Designing a minibinder against a WGR domain

The surface this binder covers is a stretch of beta sheet and its bordering loops on a WGR domain-containing protein from Nitrobacteraceae. It mixes hydrophobic side chains, exposed backbone and some positive charge. The binder, 71 residues long, lays its second and third helices across it. All structures and binding effects described here are computed, not measured.

Target sequence: MALQFHRVFEKMEIWSANSDGYSFTISFFEKFSGPGFQGRRGYVASWRPLYRGRGAIKIIGSPFKSFEEAEAACDAMLKHLMNDRAR

Starting binder: MKEKLRELREIIRKIKRYMEENNVSPKVKEFVDDVFMSYLAYRKNPPTPQQVAAVYWYIQLLKRLYKKLRQ

This is the structural model for those sequences.
């Protein structure tokens, strides 16, 4: 299954998709400030289970060079999460 | 990490207050509610390194969102 991202707010480069009990967010940053990010430019992706108890988690490999790479990382994460759930 | 979670809470509160007094799209409201759910989860359990990254990311996103909403 492929995630279908939609724009959250027209004035910002931020997208969201929900599938199979998980939420995914992608956003573009020209410069991202914070510990371990070193002002890197690109598309940052995160995921969260829609059920209570866990907060959003940055997807390793963020920031990505393109939206398509961030999408692919989210799709791969969804596959992984669903495989873990099926066990 | 207490300081960053406090900062996250404060920006969420500002945006929620703005949304109570202004018309804001359902998609934006849903996103802000989702971030708030993450905040509540972070309060309960110390965040992992990738969750810490998400907290810094949310703070920057929401500060920009708040600015853009008011334009």
């Amino acid at each position: 299954m492929a995630l279908q991202f939609h724009r959250v707010f027209e004035k910002m480069e931020i997208w969201s998709a929900n599938s199979d009990g998980y939420s995914f967010t992608i956003s573009f940053f020209e410069k991202f400030s914070g510990p371990g990010f070193q002002g890197r430019r690109g598309y940052v992706a995160s995921w969260r289970p829609l059920y209570r108890g866990r907060g959003a988690i940055k997807i390793i490999g963020s920031p990505f060079k393109s939206f398509e790479e961030a999408e692919a990382a989210c799709d791969a994460m969804l596959k992984h999460l669903m495989n873990d759930r099926a066990r | 990490m207490k300081e960053k979670l406090r900062e996250l809470r404060e920006i969420i509160r500002k945006i929620k207050r703005y949304m109570e007094e202004n018309n804001v799209s359902p998609k934006v409201k849903e996103f802000v509610d989702d971030v708030f759910m993450s905040y509540l989860a972070y309060r309960k359990n110390p965040p992992t390194p990738q969750q810490v990254a998400a907290v810094y990311w949310y703070i920057q996103l929401l500060k920009r969102l708040y600015k853009k909403l008011r334009q």

Each step makes several swaps in the binder and compares the result with the reference, the best design so far. Swaps and numbered positions always belong to the binder.

Step 1 makes Y42W and L65M, which are predicted to strengthen the interaction. Trp42 trades tyrosine's hydrogen bond to the backbone of target Ala56 for packing against that residue, while Met65 keeps leucine's contacts with target Phe9 and Met12. A broader ring or a more flexible chain may fit better, but neither is tested alone. This becomes the reference.

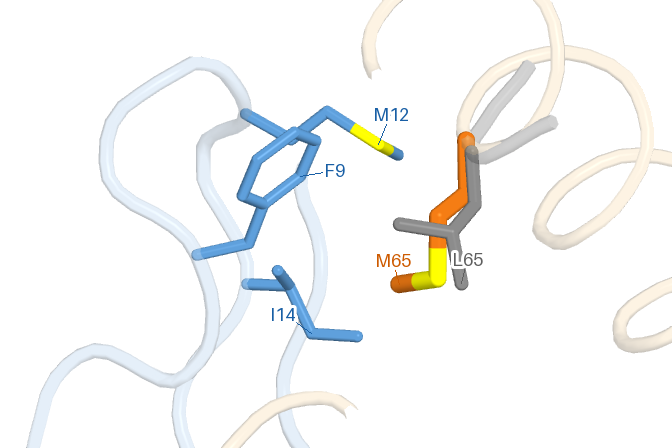
L65M beside target Phe9, Met12 and Ile14, with the old side chain gray, the new one orange and the target's residues blue. Each close-up shows one of several predicted models, with close polar atoms joined by dashes; the text follows the consensus of the predictions, so the two can differ.

In step 2, the binder with F31I, S38W, Q50D and L69I should bind far less avidly than the reference. No reliable pose emerges. In the reference, little Ser38 lies against target Gly55 and hydrogen-bonds to the Ala56 backbone, where tryptophan may simply not fit.

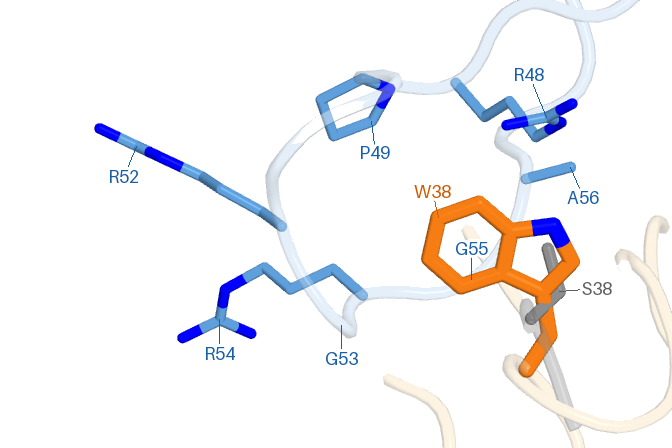
S38W near target Arg48, Gly55 and Ala56.

Where step 3 makes M37R, Q60H and L69T, predicted affinity plunges. The binder cannot be placed with confidence. Arg37 could bring like charge near target Arg48, and Thr69 offers target Phe9 less hydrophobic surface than leucine, though both explanations are guesses.

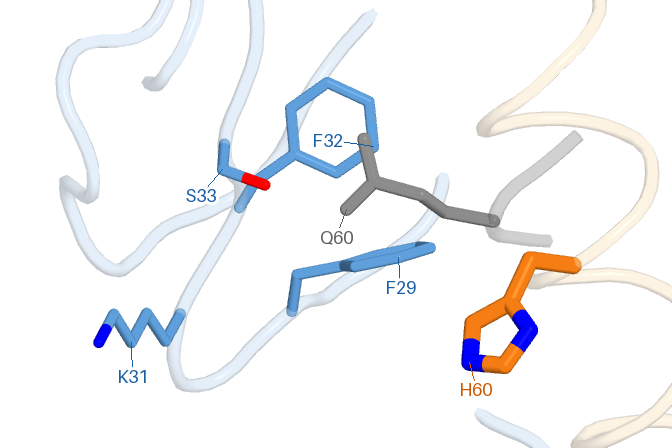
Q60H near target Phe29, Phe32 and Ser33, with the variant laid onto the earlier pose.

The thing to know about step 4, with L61Y, R64K and L69I, is that it greatly weakens the modelled interaction. Tyr61 keeps leucine's hydrophobic partners and adds a hydrogen bond to target Ser27. However, Lys64 loses target Phe29, and the binder's Phe31 and Trp57 both lose target Thr25, so the larger ring may be wedging the surfaces apart.

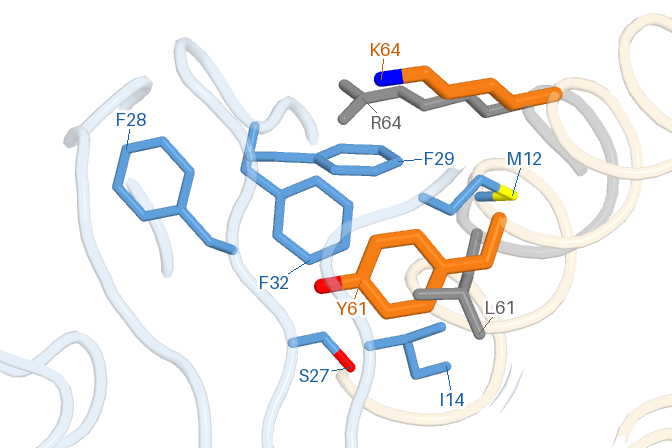
L61Y and R64K near target Met12, Ile14, Ser27 and Phe29.

Step 5's binder, with D34N, W42F, Q51M and A53P, should bind less avidly than the reference. Asn34 replaces a salt bridge to target Arg48 with hydrogen bonds, Phe42 no longer reaches target Ala56, and Met51 gives up a hydrogen bond to the backbone of target Gly55. Proline may also strain the third helix.

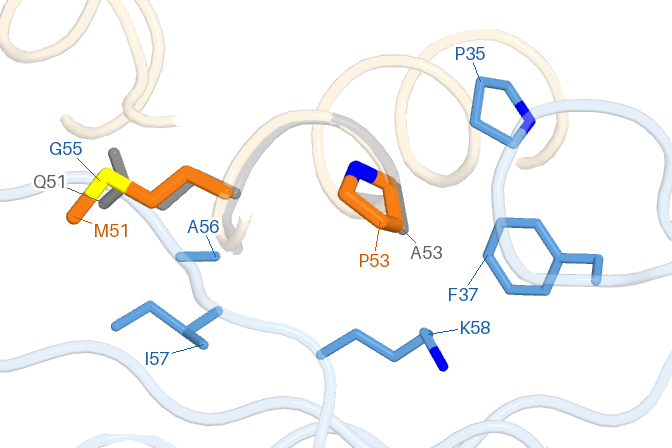
A53P and Q51M near target Phe37, Gly55, Ile57 and Lys58.

With K27R, D34P, V52F and L69Y in step 6, computed affinity falls steeply. The pose is too uncertain to read. Pro34 is a natural suspect, since it removes the charge that pairs with target Arg48 and puts a helix breaker into the second helix.

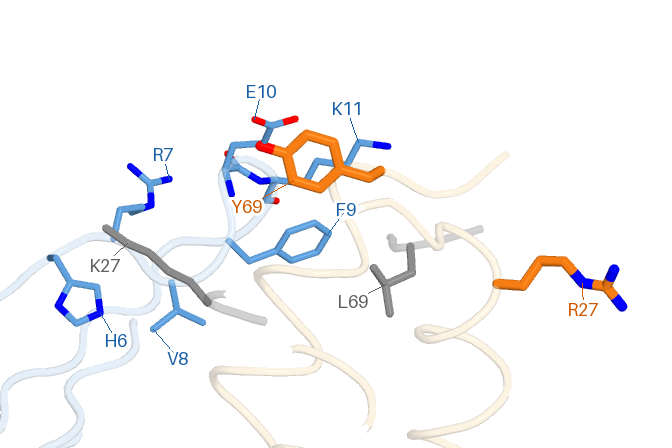
K27R and L69Y near target His6, Val8 and Phe9, with the variant laid onto the earlier pose.

Step 7 pairs S38T with W42Y and is predicted to weaken the interaction severely. Tyr42 recovers its original hydrogen bond to the backbone of target Ala56, but Thr38 loses the one serine made there. Even an added methyl group may misalign a hydroxyl this close to the target's backbone.

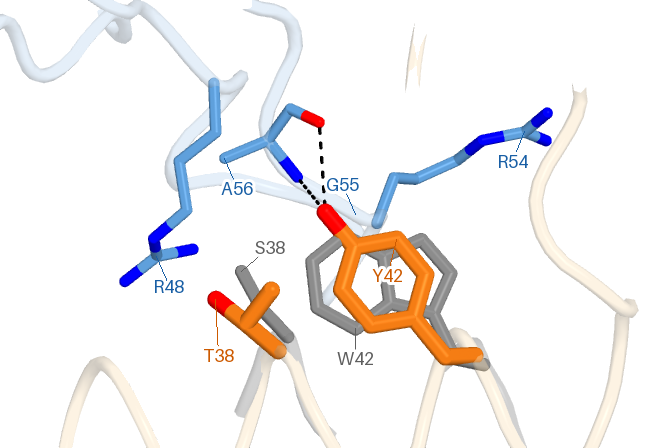
S38T and W42Y near target Gly55 and Ala56.

In step 8, the binder with K27S, A41G, N45R and P47L should bind more avidly than the reference. Lys27 only packed against target His6 and Val8, whereas Ser27 hydrogen-bonds to the Val8 backbone. Gly41 just grazes the target, and positions 45 and 47 make no lasting contact. The binder's Trp42 and Gln50 gain bonds to the backbone of target Ala56 and Lys58, although Gln51 loses its bond to target Gly55. The helices may be settling into a better fit, and all four swaps carry forward.

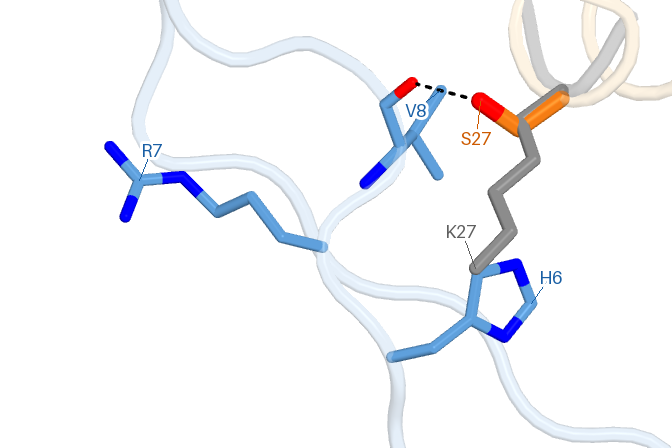
K27S beside target His6, Arg7 and Val8.

Where step 9 introduces S38Q and R64M, predicted affinity drops sharply. Gln38 keeps the bond to target Ala56 and also reaches target Arg48, while Met64 still touches target Met12. Yet the binder's Trp42 loses its own bond to Ala56, hinting that the longer side chain crowds this loop.

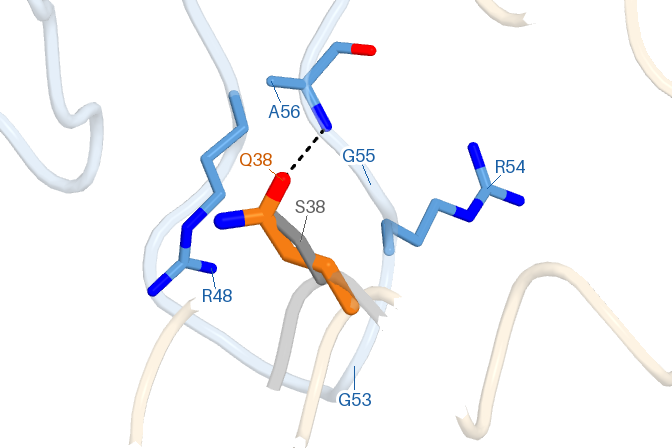
S38Q near target Arg48, Gly55 and Ala56.

Step 10 combines F31D and Y58W, and the modelled interaction is far weaker. No convincing pose remains. Aspartate would put a charge where Phe31 covers target Val8 and Ile14, and tryptophan lacks the hydroxyl with which Tyr58 bonds to target Thr25 and Ser46.

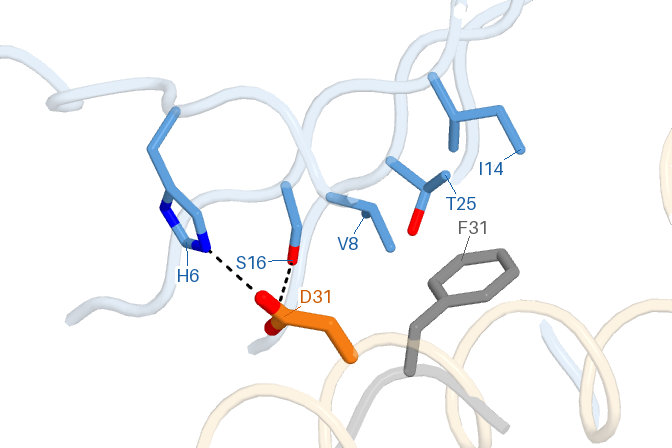
F31D near target Val8, Ile14 and Thr25.

Step 11's binder, with S27W, F31W, Q50E and R64F, should bind about as avidly as the reference. Trp31 keeps phenylalanine's contacts and adds a hydrogen bond to target Thr25, Glu50 behaves like glutamine, and Phe64 reaches target Phe29. Trp27, however, gives up the bond to target Val8. Gains and losses may cancel, and the reference stays.

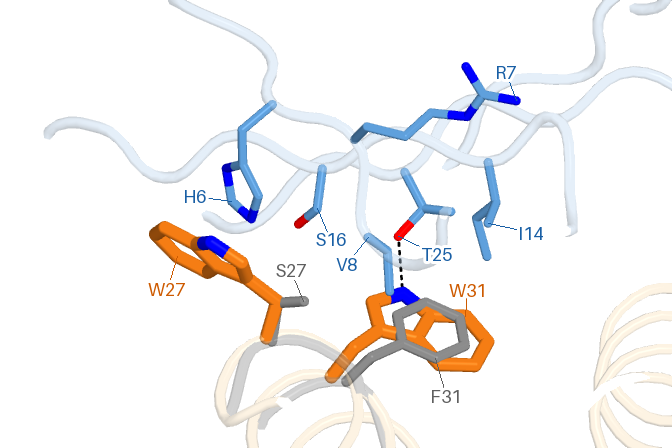
F31W and S27W near target His6, Val8, Ile14 and Thr25.

With K44L and M65S in step 12, expected affinity falls a long way. The binder's placement becomes uncertain. Lys44 hardly meets the target, so the likelier cause is Ser65, too short and polar to cover target Phe9 and Met12 as methionine does.

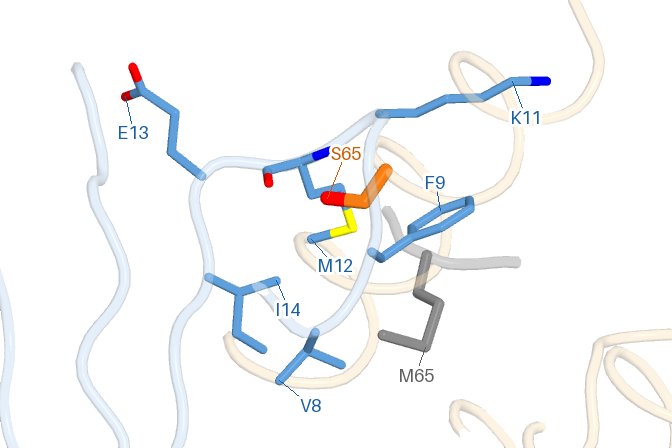
M65S near target Phe9 and Met12, with the variant laid onto the earlier pose.

The thing to know about F31V and R64D, in step 13, is that they greatly weaken the predicted interaction. Val31 retains target Val8 but loses Ile14 and Thr25, Asp64 leaves target Met12, and the pose shifts. Both side chains seem too short to reach their former partners.

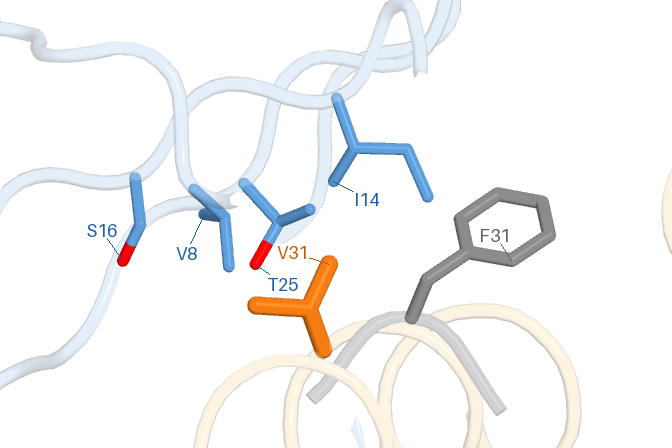
F31V near target Val8, Ile14 and Thr25, with the old binder laid onto the new pose.

In step 14, the binder with K16E, W57M and Q60E should bind more avidly than the reference. Trp57 spread widely over the sheet, whereas Met57 touches only target Phe29, Phe37 and Val44. Glu60 stays on target Phe32, and Glu16 is off the interface. The contacts alone do not explain the gain. Methionine may fit with less strain, or the added negative charge may suit this basic surface. This is the new reference.

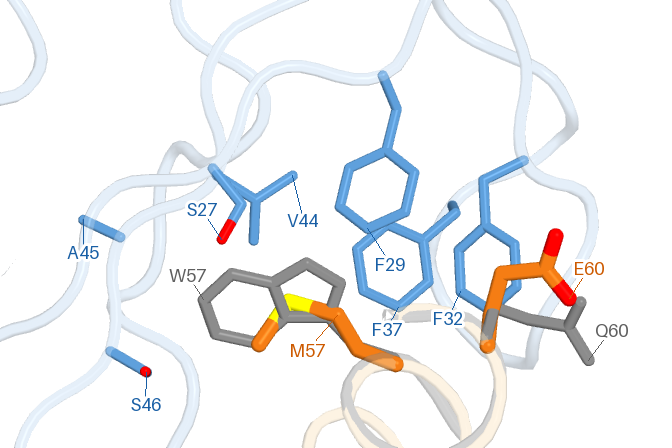
W57M and Q60E near target Phe29, Phe32, Phe37 and Val44.

Where step 15 makes Q50W and A53Y, predicted affinity slips. Trp50 loses glutamine's side-chain hydrogen bond to target Lys58 and its contact with Ile60. Tyr53 extends to target Phe32 and Val44, but the binder's Met57 loses target Phe37, suggesting competition for the same space.

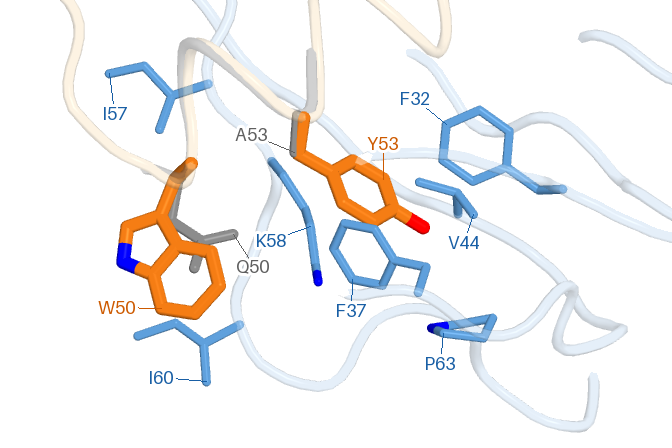
A53Y and Q50W near target Phe32, Phe37, Val44, Lys58 and Ile60.

Step 16, with A53D and M65L, leaves the modelled interaction about as strong as before. Asp53 forms a salt bridge with target Lys58, but the binder's Gln50 loses its side-chain bond to that lysine, so one partner may merely replace another. Leu65 keeps methionine's contacts. Neither swap carries forward.

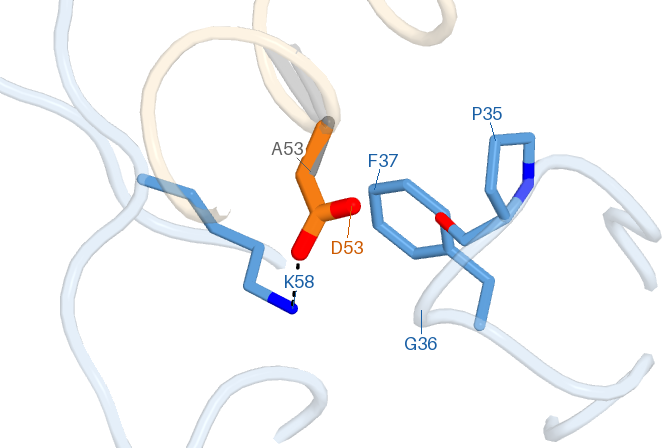
A53D near target Phe37 and Lys58.

Step 17's binder, with D34E and L61E, should bind far less avidly than the reference. There is no trustworthy pose. Glu34 preserves the charge facing target Arg48, so suspicion falls more on Glu61, which would bury a carboxylate against target Ile14 and Phe29.

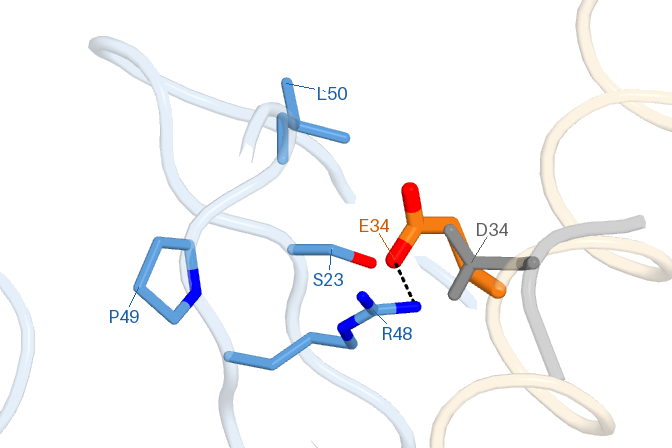
D34E near target Ser23 and Arg48.

With F31Y and Q51N in step 18, computed affinity is roughly preserved. Tyr31 covers target Val8 and Ile14 just as phenylalanine does, and Asn51 trades packing on target Ile57 for a hydrogen bond to the Ala56 backbone. The reference is unchanged.

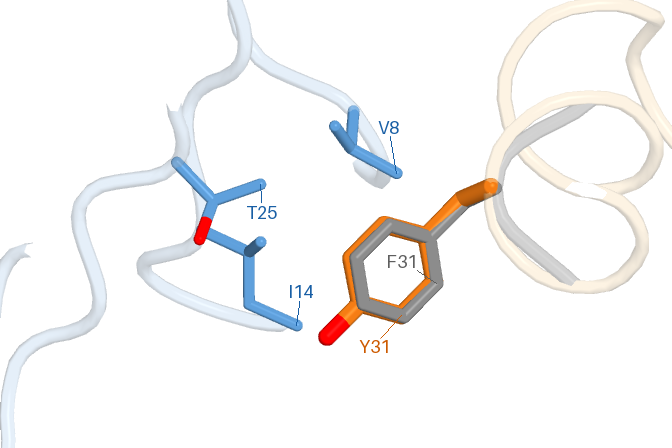
F31Y beside target Val8, Ile14 and Thr25.

Step 19 brings F31Y, Q50E, A53W and K68I, which are predicted to weaken the interaction greatly. Like Tyr53 earlier, Trp53 reaches target Phe32 and Val44 while the binder's Met57 loses target Phe37. Hydrogen bonds also disappear from position 50 to target Lys58, from position 58 to Thr25 and from position 68 to Lys11. Since F31Y and Q50E each appeared in a neutral step, A53W and K68I are the likelier causes.

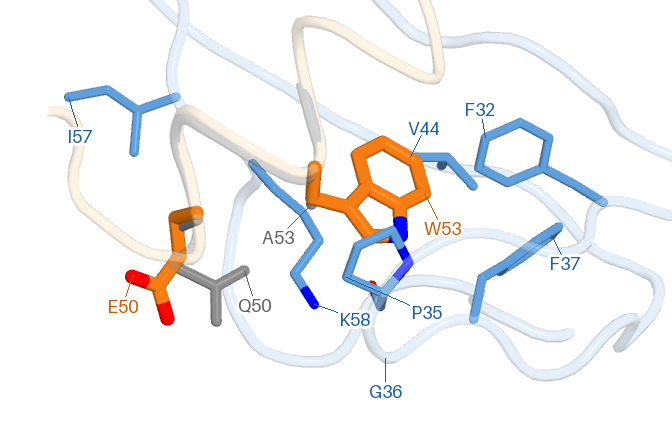
A53W and Q50E near target Phe32, Phe37, Val44 and Lys58.

The best design overall is the one from step 14. It carries K16E, K27S, A41G, Y42W, N45R, P47L, W57M, Q60E and L65M, has a confidently modelled interface, and is predicted to bind far better than the starting binder.

Final binder: MKEKLRELREIIRKIERYMEENNVSPSVKEFVDDVFMSYLGWRKRPLTPQQVAAVYMYIELLKRMYKKLRQ

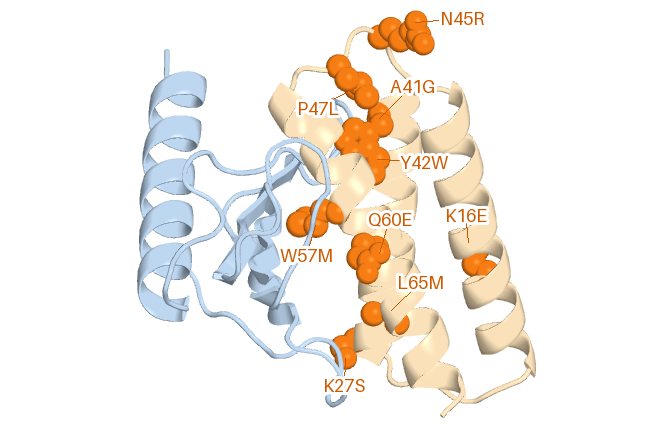
The final complex, with the target pale blue, the binder pale orange and the side chains that differ from the start as orange spheres.

Because swaps always came in groups, the preferences at single positions are inferences. The predictions favor a hydrophobic core of well-matched sizes: an aromatic ring at position 31 over target Val8 and Ile14, methionine at 57 against target Phe29, Phe37 and Val44, leucine at 61, and methionine or leucine at 65 with leucine at 69 over target Phe9. Position 64 seems to need enough reach to meet target Met12, as arginine has.

Around that core, they favor polar anchors on the binder: Ser27 to the backbone of target Val8, Asp34 to target Arg48, Ser38 and Trp42 to the backbone of target Ala56, Gln50 to target Lys58, and Tyr58 to target Thr25 and Ser46. They argue against anything larger than serine at 38, rings at 53, prolines in the binding helices, and small or charged replacements at 31, 61 and 65. On this surface, an added contact is not expected to help if it displaces its neighbors.